The binder covers a mixed surface of helices, strands and loops on the FAD:protein FMN transferase from Rhodobacterales. Aromatic and aliphatic side chains lie there among glycines and charged groups of both signs.

Target sequence: MRRRRFLALAAAFACTPRGARAGTWQGRALGAEVSVTLHGPRAEVDAALAEVPALLDRIERTFSLYDPNSELSRLNRTGRLPSPSPWMRALVAEADAAHRLTGGLFDPTVQPLWRALAERGDAAAARRHVGWQRVRRADCIRLEAGQALTFNGIAQGFATDTVRDRLAERGFTRALIDIGEQAALGGPWRLGLVDPDGGPLGQRTLHGGAIATSSPGALRLRPGDRDGDDGHILAPDGRAPLWSTLSVEASRATRADALSTAAVFLDRAALARLRTRARLARITAVDAAGDLSTL

Starting design, a 79-residue minibinder: MIEEMMELMAKHLSPELLKDLEKYLLENAKTLGELFRAFFKWLKENNGKITPENREYVIGVFQEVYIQEAKSQDFRKER

Predicted starting complex, target first:
Amino acid sequence: MRRRRFLALAAAFACTPRGARAGTWQGRALGAEVSVTLHGPRAEVDAALAEVPALLDRIERTFSLYDPNSELSRLNRTGRLPSPSPWMRALVAEADAAHRLTGGLFDPTVQPLWRALAERGDAAAARRHVGWQRVRRADCIRLEAGQALTFNGIAQGFATDTVRDRLAERGFTRALIDIGEQAALGGPWRLGLVDPDGGPLGQRTLHGGAIATSSPGALRLRPGDRDGDDGHILAPDGRAPLWSTLSVEASRATRADALSTAAVFLDRAALARLRTRARLARITAVDAAGDLSTL
Amino acid sequence: MIEEMMELMAKHLSPELLKDLEKYLLENAKTLGELFRAFFKWLKENNGKITPENREYVIGVFQEVYIQEAKSQDFRKER
Repeated sequence: MRRRRFLALAAAFACTPRGARAGTWQGRALGAEVSVTLHGPRAEVDAALAEVPALLDRIERTFSLYDPNSELSRLNRTGRLPSPSPWMRALVAEADAAHRLTGGLFDPTVQPLWRALAERGDAAAARRHVGWQRVRRADCIRLEAGQALTFNGIAQGFATDTVRDRLAERGFTRALIDIGEQAALGGPWRLGLVDPDGGPLGQRTLHGGAIATSSPGALRLRPGDRDGDDGHILAPDGRAPLWSTLSVEASRATRADALSTAAVFLDRAALARLRTRARLARITAVDAAGDLSTL
Repeated sequence: MIEEMMELMAKHLSPELLKDLEKYLLENAKTLGELFRAFFKWLKENNGKITPENREYVIGVFQEVYIQEAKSQDFRKER
């Protein structure tokens, strides 16, 4: 894990223009390794990077599944969140949009199903609790009995955008933020696409914007299972992913993250419609044979 | 990855259970698939030693870290 991230960081330094300096911060948030690369005057870079840990802590207090005091944990425990924070409201609005854009394939209510599959419990019973449409999402968030949410398909992208937006507000124009997904200010930023089984597949260059990648077959909930078995990315209806790896490029990492999570279940025609409907810059999809398609 | 899981789970497990889990995972998991299996097996075998609430948060740590490990392998950035 750390060796691959370190290698990518070193490669990025090789592209730095003469006379420019990059500051780098590394840490962890939401189960992901975090890196923030920021170009600018040294004192301003150091001050901005020093604020990143507190920002990530606030994000975790909102969306973490493993902090008992996070908003998400309180919602899952009590079934209600009477006064959602602005960040919770914004993420829920984006989750709702992703749910609509994907015909329900992006669905934060899969958490009970994930748990049932992971613990070899009653998946059929747990699936009955899946339904984002049954969550009340106005001024109060309210779950039905047995429902629980996960934001694993969207919160990392949201964190990435939040850090990028804060740096942009401070006047920075050249940054790369990686919290499992990537967002950029300026560019060029060169990023390699790697399939878990097939290795390096090519490169993408970001000039602003964001990219998010999902590989549903990289992790199995039940090791030793065959094709069609449940991976870590779940559809509400139990359908199998169609792609080994799928990347989405968009203006926002939040949108890219959520749509890459659900798009692994869409055939080529549906992916083309999604790209247009959601105004995505690019979809890159790799099938089980290793063949790469760009839409 | 295992080290990072232990750091996060320390809020929800006694030091004794945490060391036992770490040892168990290191002894029984060479792959991500084996790690998944070993974790849930250990958890089932130690269920009586963990409150239901702490069990939820320990699983949450595993879920978030395990899922993100695959994502970190899928993409390299250049500088």

All structures and binding outcomes here come from computation, with no experiment behind them.

At the start, the binder's helix 4 runs across the site, from target Arg115 past Tyr66 to Glu181 and Asp257. Helix 3 rests against target Trp114 and Ala118, while helix 1 reaches target Arg28 and Tyr66. Each variant is made from the template, meaning the best design so far, and is compared with it.

What happens when the binder takes phenylalanine 36 to histidine, tyrosine 66 to arginine and arginine 79 to lysine together?

Prediction: Predicted affinity is far lower, and the template stays. The variant cannot be placed reliably on the target. In the template, Phe36 lies against target Trp114, Ala118, Leu221 and Pro223, binder Tyr66 meets target Leu219, and Arg79 has no lasting partner. Making hydrophobic contacts more polar may be the cost, but the mutations are not separated here.

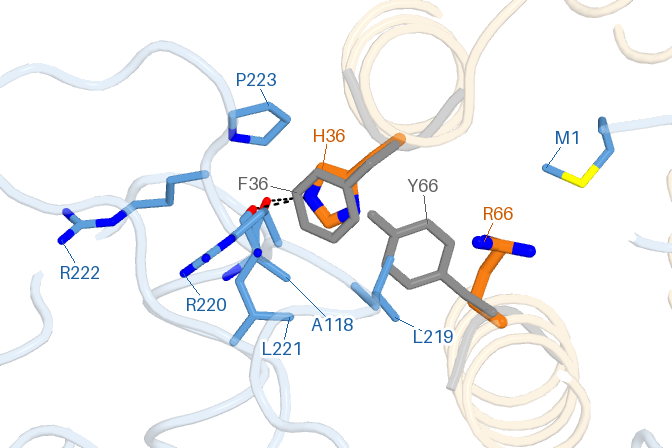
Phenylalanine 36 to histidine and tyrosine 66 to arginine near target Ala118, Leu219 and Pro223, with old side chains gray, new ones orange and target residues blue. Each close-up shows one of several predicted models, with close polar atoms joined by dashes; the description keeps to bonds found in a majority of the models.

How does the binder fare with tyrosine 66 to asparagine?

Prediction: This variant has lower predicted affinity and is dropped. The tyrosine on helix 4 rests on target Leu219, which asparagine only grazes. Binder Phe36 picks up contact with that leucine, apparently without making up for the lost ring.

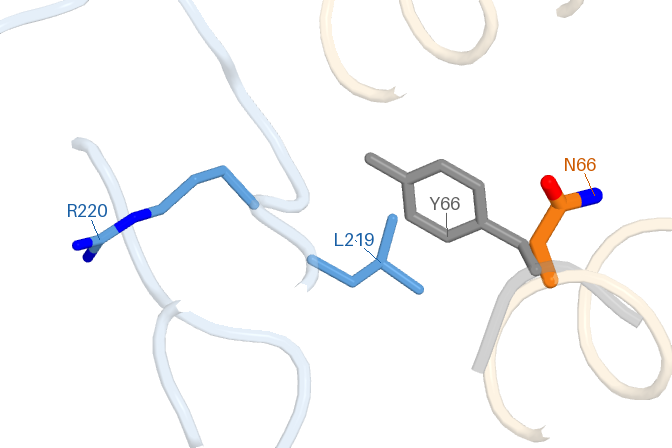
Tyrosine 66 to asparagine, beside target Leu219 and Arg220.

What does glutamine 68 to histidine do?

Prediction: Predicted affinity is about the same, so glutamine stays. At this helix 4 position, both side chains fit against target Gly31 and Ala32. Histidine gives up the contact with target Gln156, which suggests that it contributes little in this template.

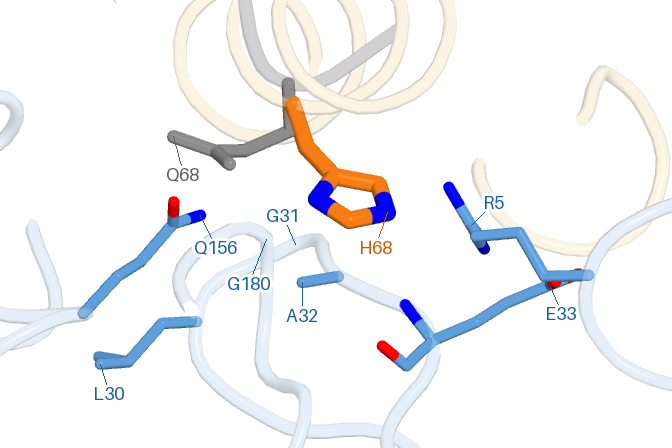
Glutamine 68 to histidine, with target Gly31, Ala32 and Gln156.

What follows from arginine 79 to glutamate, at the binder's C-terminus?

Prediction: Predicted affinity is higher, and this variant becomes the template. Neither side chain holds a steady contact with the target. The binder shifts, and its Ala70 leaves target Leu219. Reversing the charge could alter longer-range electrostatics, but the contacts do not explain the gain.

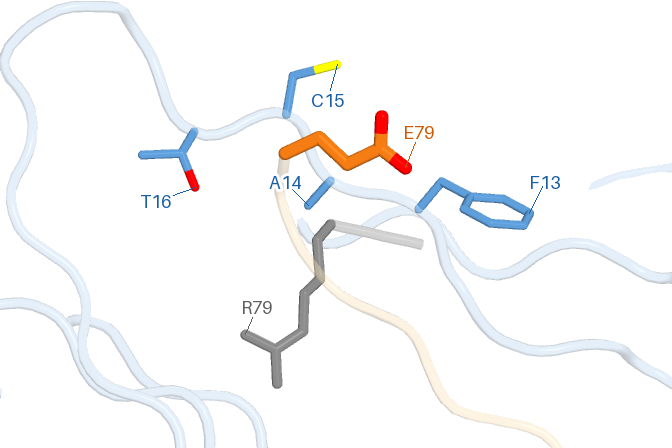
Arginine 79 to glutamate, with the old binder laid onto the new pose and target Phe13 to Thr16 drawn.

How do threonine 31 to tryptophan, aspartate 74 to isoleucine and lysine 77 to glycine act together?

Prediction: The result is a far lower predicted affinity, and none is kept. All three sit in binder loops. Thr31 has no steady partner, Asp74 skims target Ala8, Leu9 and Gly192, and Lys77 brushes target Ser35. The variant has no dependable binding pose, a loss that such light contacts leave unexplained.

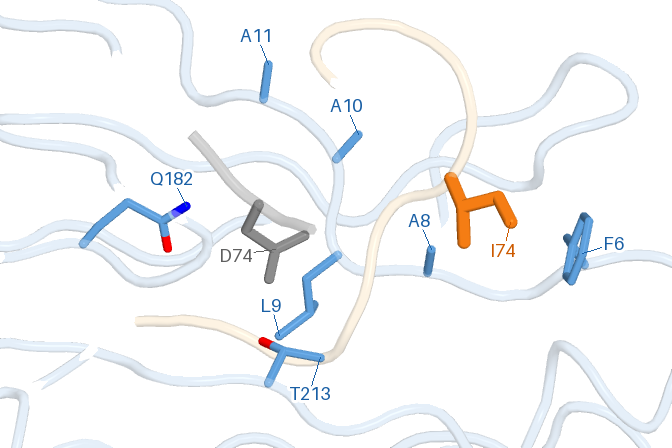
Aspartate 74 to isoleucine near target Ala8 and Leu9, with the variant laid onto the earlier design's pose.

What comes of combining glutamate 34 to tryptophan, glutamate 64 to isoleucine and glutamine 68 to leucine?

Prediction: Predicted affinity falls far below that of the template, which stays. Binder Glu64 lies against target Leu65 and Tyr66 and hydrogen bonds to the Leu65 backbone. Binder Gln68 hydrogen bonds to target Gln156, while Glu34 on helix 3 has no stable contact. The variant's placement is uncertain. Isoleucine and leucine side chains cannot hydrogen bond, which may contribute, though no single mutation can be blamed.

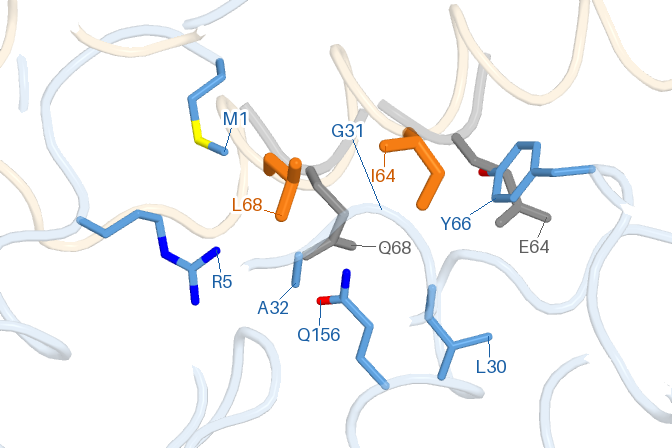
Glutamate 64 to isoleucine and glutamine 68 to leucine, near target Gly31, Tyr66 and Gln156.

What does phenylalanine 36 to histidine do alone?

Prediction: Predicted affinity is far lower, so phenylalanine is retained. From helix 3, Phe36 presses against target Trp114, Ala118, Asp230 and Gly231. With histidine, no convincing bound arrangement emerges. The smaller, more polar ring probably suits this largely nonpolar patch poorly, and could be enough to explain the earlier triple variant that contains it.

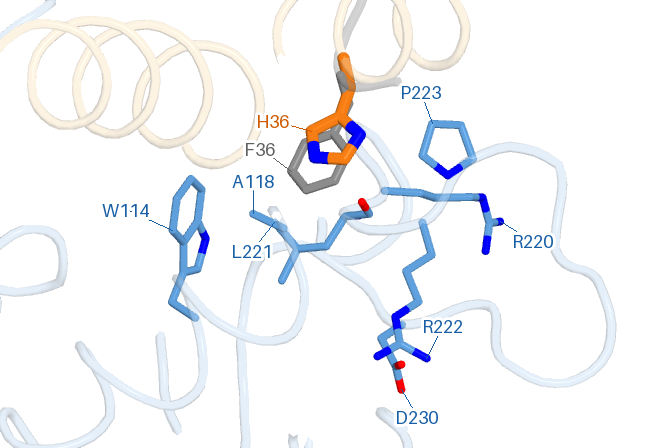
Phenylalanine 36 to histidine, facing target Trp114, Ala118 and Asp230.

How does the design respond to serine 72 to arginine?

Prediction: There is little change in predicted affinity, and the template stands. Ser72, at the end of helix 4, lightly touches target Ala8 and Ser215. Arginine forms a salt bridge with target Glu33, the binder shifts, and its Glu78 gains packing and a backbone hydrogen bond with target Arg190. New polar contacts may only repay the cost of shedding water.

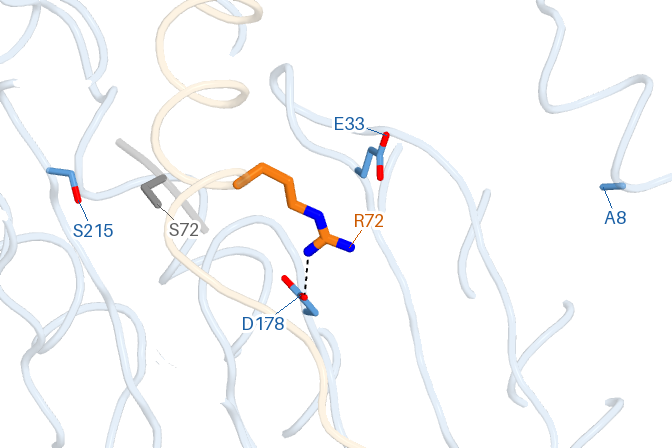
Serine 72 to arginine, with target Ala8, Glu33 and Ser215.

What is the joint effect of phenylalanine 40 to valine, lysine 71 to tyrosine and glutamate 78 to arginine?

Prediction: Far lower predicted affinity rules this variant out. Binder Phe40 spans target Trp114, Ala118 and Glu119, whereas valine reaches only Ala118. Binder Lys71 forms salt bridges with target Glu181 and Asp257; tyrosine loses them, though it contacts target Ser214, Ile233 and Thr261. Binder position 78 trades packing against target Trp189 for a faint touch on Gln203, and the pose moves. Lost aromatic coverage and lost charge pairing are both plausible causes.

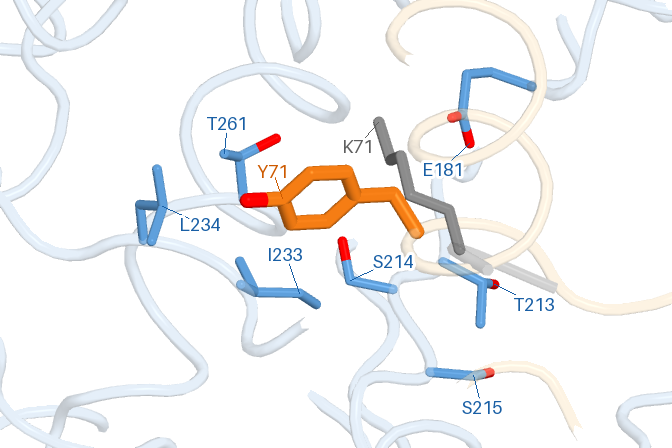
Lysine 71 to tyrosine, among target Glu181, Ser214, Ile233 and Thr261.

What happens with tyrosine 57 to aspartate?

Prediction: Predicted affinity is much lower, and the mutation is discarded. Tyr57 on helix 4 nestles against target Tyr66 and Pro68 and hydrogen bonds to target Arg77. The variant yields no trustworthy pose. Although aspartate could in principle pair with arginine, it probably lacks the reach and ring surface needed here.

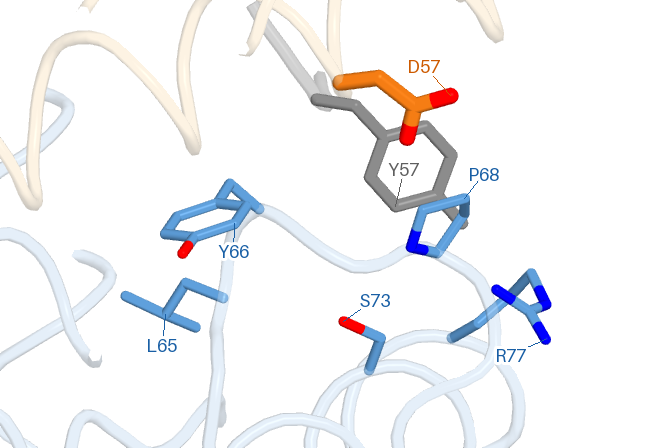
Tyrosine 57 to aspartate, near target Tyr66, Pro68 and Arg77.

How does lysine 30 to phenylalanine affect the binder?

Prediction: The template stays, since predicted affinity comes out lower. Neither residue at this loop position engages the target steadily. The binder shifts, bringing its Leu32 onto target Leu219 and its Ala70 onto target His232. These added contacts do not account for the decline.

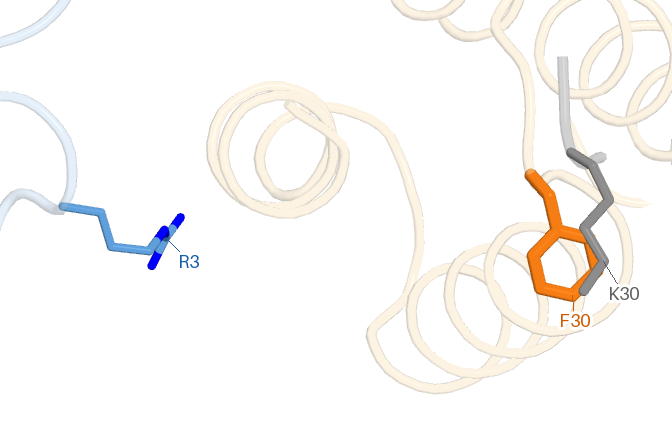
Lysine 30 to phenylalanine, shown with target Arg3.

What does glutamate 64 to threonine do?

Prediction: This variant has higher predicted affinity and becomes the template. The helix 4 residue gives up its packing and hydrogen bond with target Leu65 but keeps target Tyr66. Threonine also meets target Leu30 and hydrogen bonds to target Asn152. As the pose adjusts, binder Lys71 gains hydrogen bonds to target Ser214 and Thr261, and binder Glu7 takes over from Glu4 in the salt bridge with target Arg28. A compact, neutral side chain may let the helix seat better.

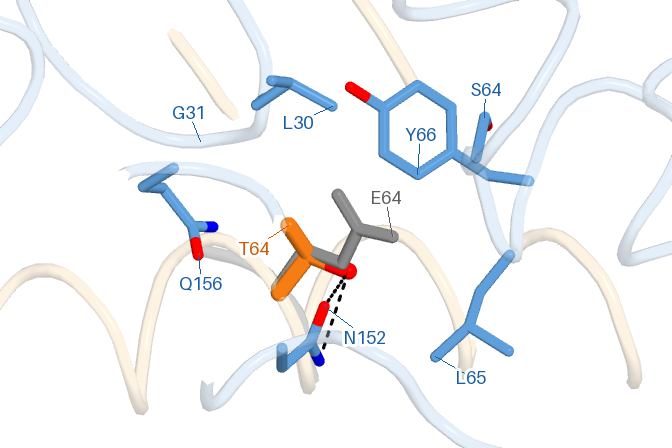
Glutamate 64 to threonine, among target Leu30, Leu65, Tyr66 and Asn152.

What comes of isoleucine 67 to phenylalanine?

Prediction: Predicted affinity holds roughly level, and the template is unchanged. Ile67 on helix 4 only grazes target Trp114 and His232, while the larger ring settles against target Asn152, Gly153 and His232. Fuller packing here brings no evident benefit by itself.

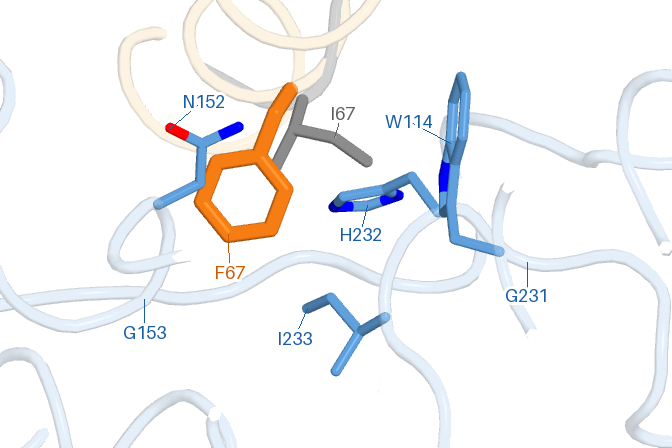
Isoleucine 67 to phenylalanine, with target Trp114, Asn152, Gly153 and His232.

What if glutamate 4 to tyrosine, isoleucine 67 to phenylalanine and glutamine 73 to glycine come together?

Prediction: Predicted affinity is higher, and all three pass into the template. On helix 1, Tyr4 keeps glutamate's contact with target Arg28, adds packing against target Gly31, and hydrogen bonds to the target backbone at Ala29 and Gly31. Phe67 packs as before and also reaches target Ile233. Loop position 73 exchanges a slight touch on target Val194 for one on Ser215. Elsewhere, binder Gln63 meets target Leu65, and binder Lys71 gains a backbone hydrogen bond with target Ser215. Tyr4 is a plausible contributor, since Phe67 alone changes little, but the gain belongs to the combination.

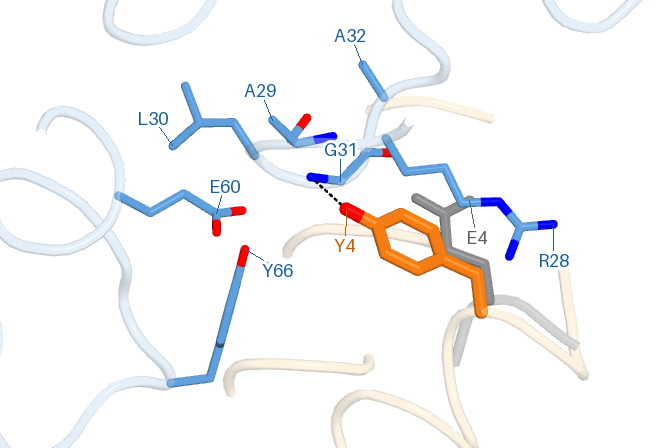
Glutamate 4 to tyrosine, beside target Arg28, Ala29 and Gly31.

How does glutamate 3 to tyrosine fare?

Prediction: With predicted affinity essentially unchanged, it is not carried forward. Tyrosine on helix 1 lies against target Arg28, which glutamate scarcely reaches, but binder Lys71 loses its backbone hydrogen bond to target Ser215. The two changes may offset each other.

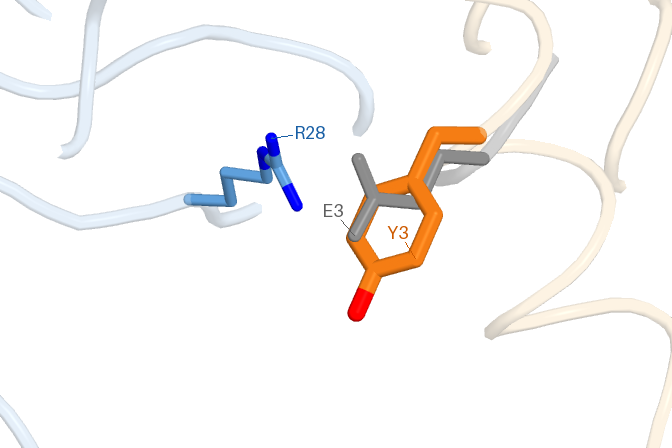
Glutamate 3 to tyrosine, next to target Arg28.

What follows from arginine 37 to aspartate, aspartate 74 to threonine and arginine 76 to aspartate?

Prediction: Predicted affinity stays about where it is, and the template is kept. Neither binder arginine has a steady partner. Asp37 on helix 3 just brushes target Arg120 and Pro223. In the binder's tail, Asp76 skims target Arg4, while Thr74 loses the packing that Asp74 makes there. These peripheral exchanges appear to matter little in sum.

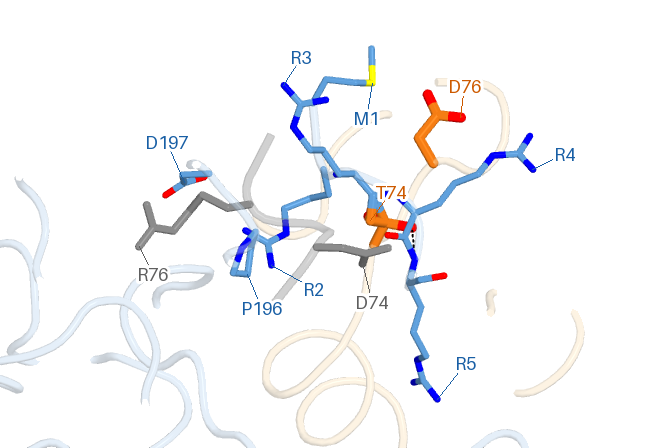
Aspartate 74 to threonine and arginine 76 to aspartate, near target Arg3, Arg4 and Arg5.

The best design overall carries glutamate 4 to tyrosine, glutamate 64 to threonine, isoleucine 67 to phenylalanine, glutamine 73 to glycine and arginine 79 to glutamate. Its predicted affinity is far higher than that of the starting design, and its interface is modelled with confidence.

Final sequence: MIEYMMELMAKHLSPELLKDLEKYLLENAKTLGELFRAFFKWLKENNGKITPENREYVIGVFQTVYFQEAKSGDFRKEE

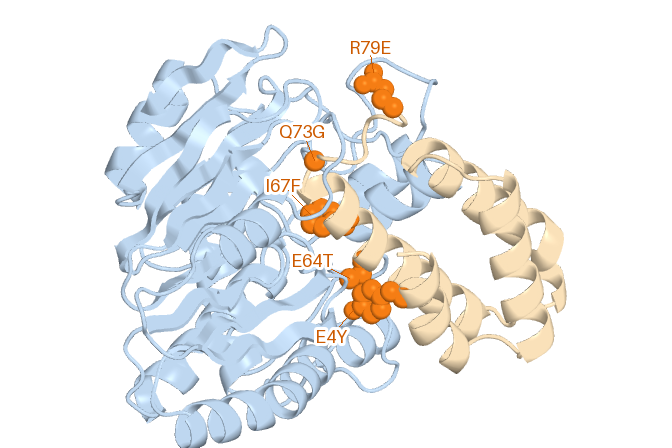
The whole final complex, with the target pale blue, the binder pale orange and side chains that differ from the start as orange spheres.

Against this target, the predictions favor aromatic side chains on the nonpolar patches. Single mutations support binder Phe36 against target Trp114 and Ala118, binder Tyr57 against target Tyr66 and Pro68, and binder Tyr66 against target Leu219. Binder Phe40 beside target Trp114 fits the pattern, though it is tested only in combination.

They also favor a small, neutral threonine at binder position 64, whose remaining contact in the final model is target Tyr66, and, for reasons unclear, glutamate at binder position 79. Combined mutations suggest keeping a positive side chain at binder position 71, facing target Glu181 and Asp257. Binder Tyr4 along the target backbone at Ala29 and Gly31, Phe67 near target His232, and binder Gly73 are favored as a set.

The predictions argue against smaller or more polar replacements for the aromatic anchors. They also caution against adding hydrophobic bulk at binder positions 30, 31 and 34, which have no steady target partner, although only position 30 is tested alone. An extra contact is not enough reason to keep a mutation, as the single changes at binder positions 3, 67 and 72 show.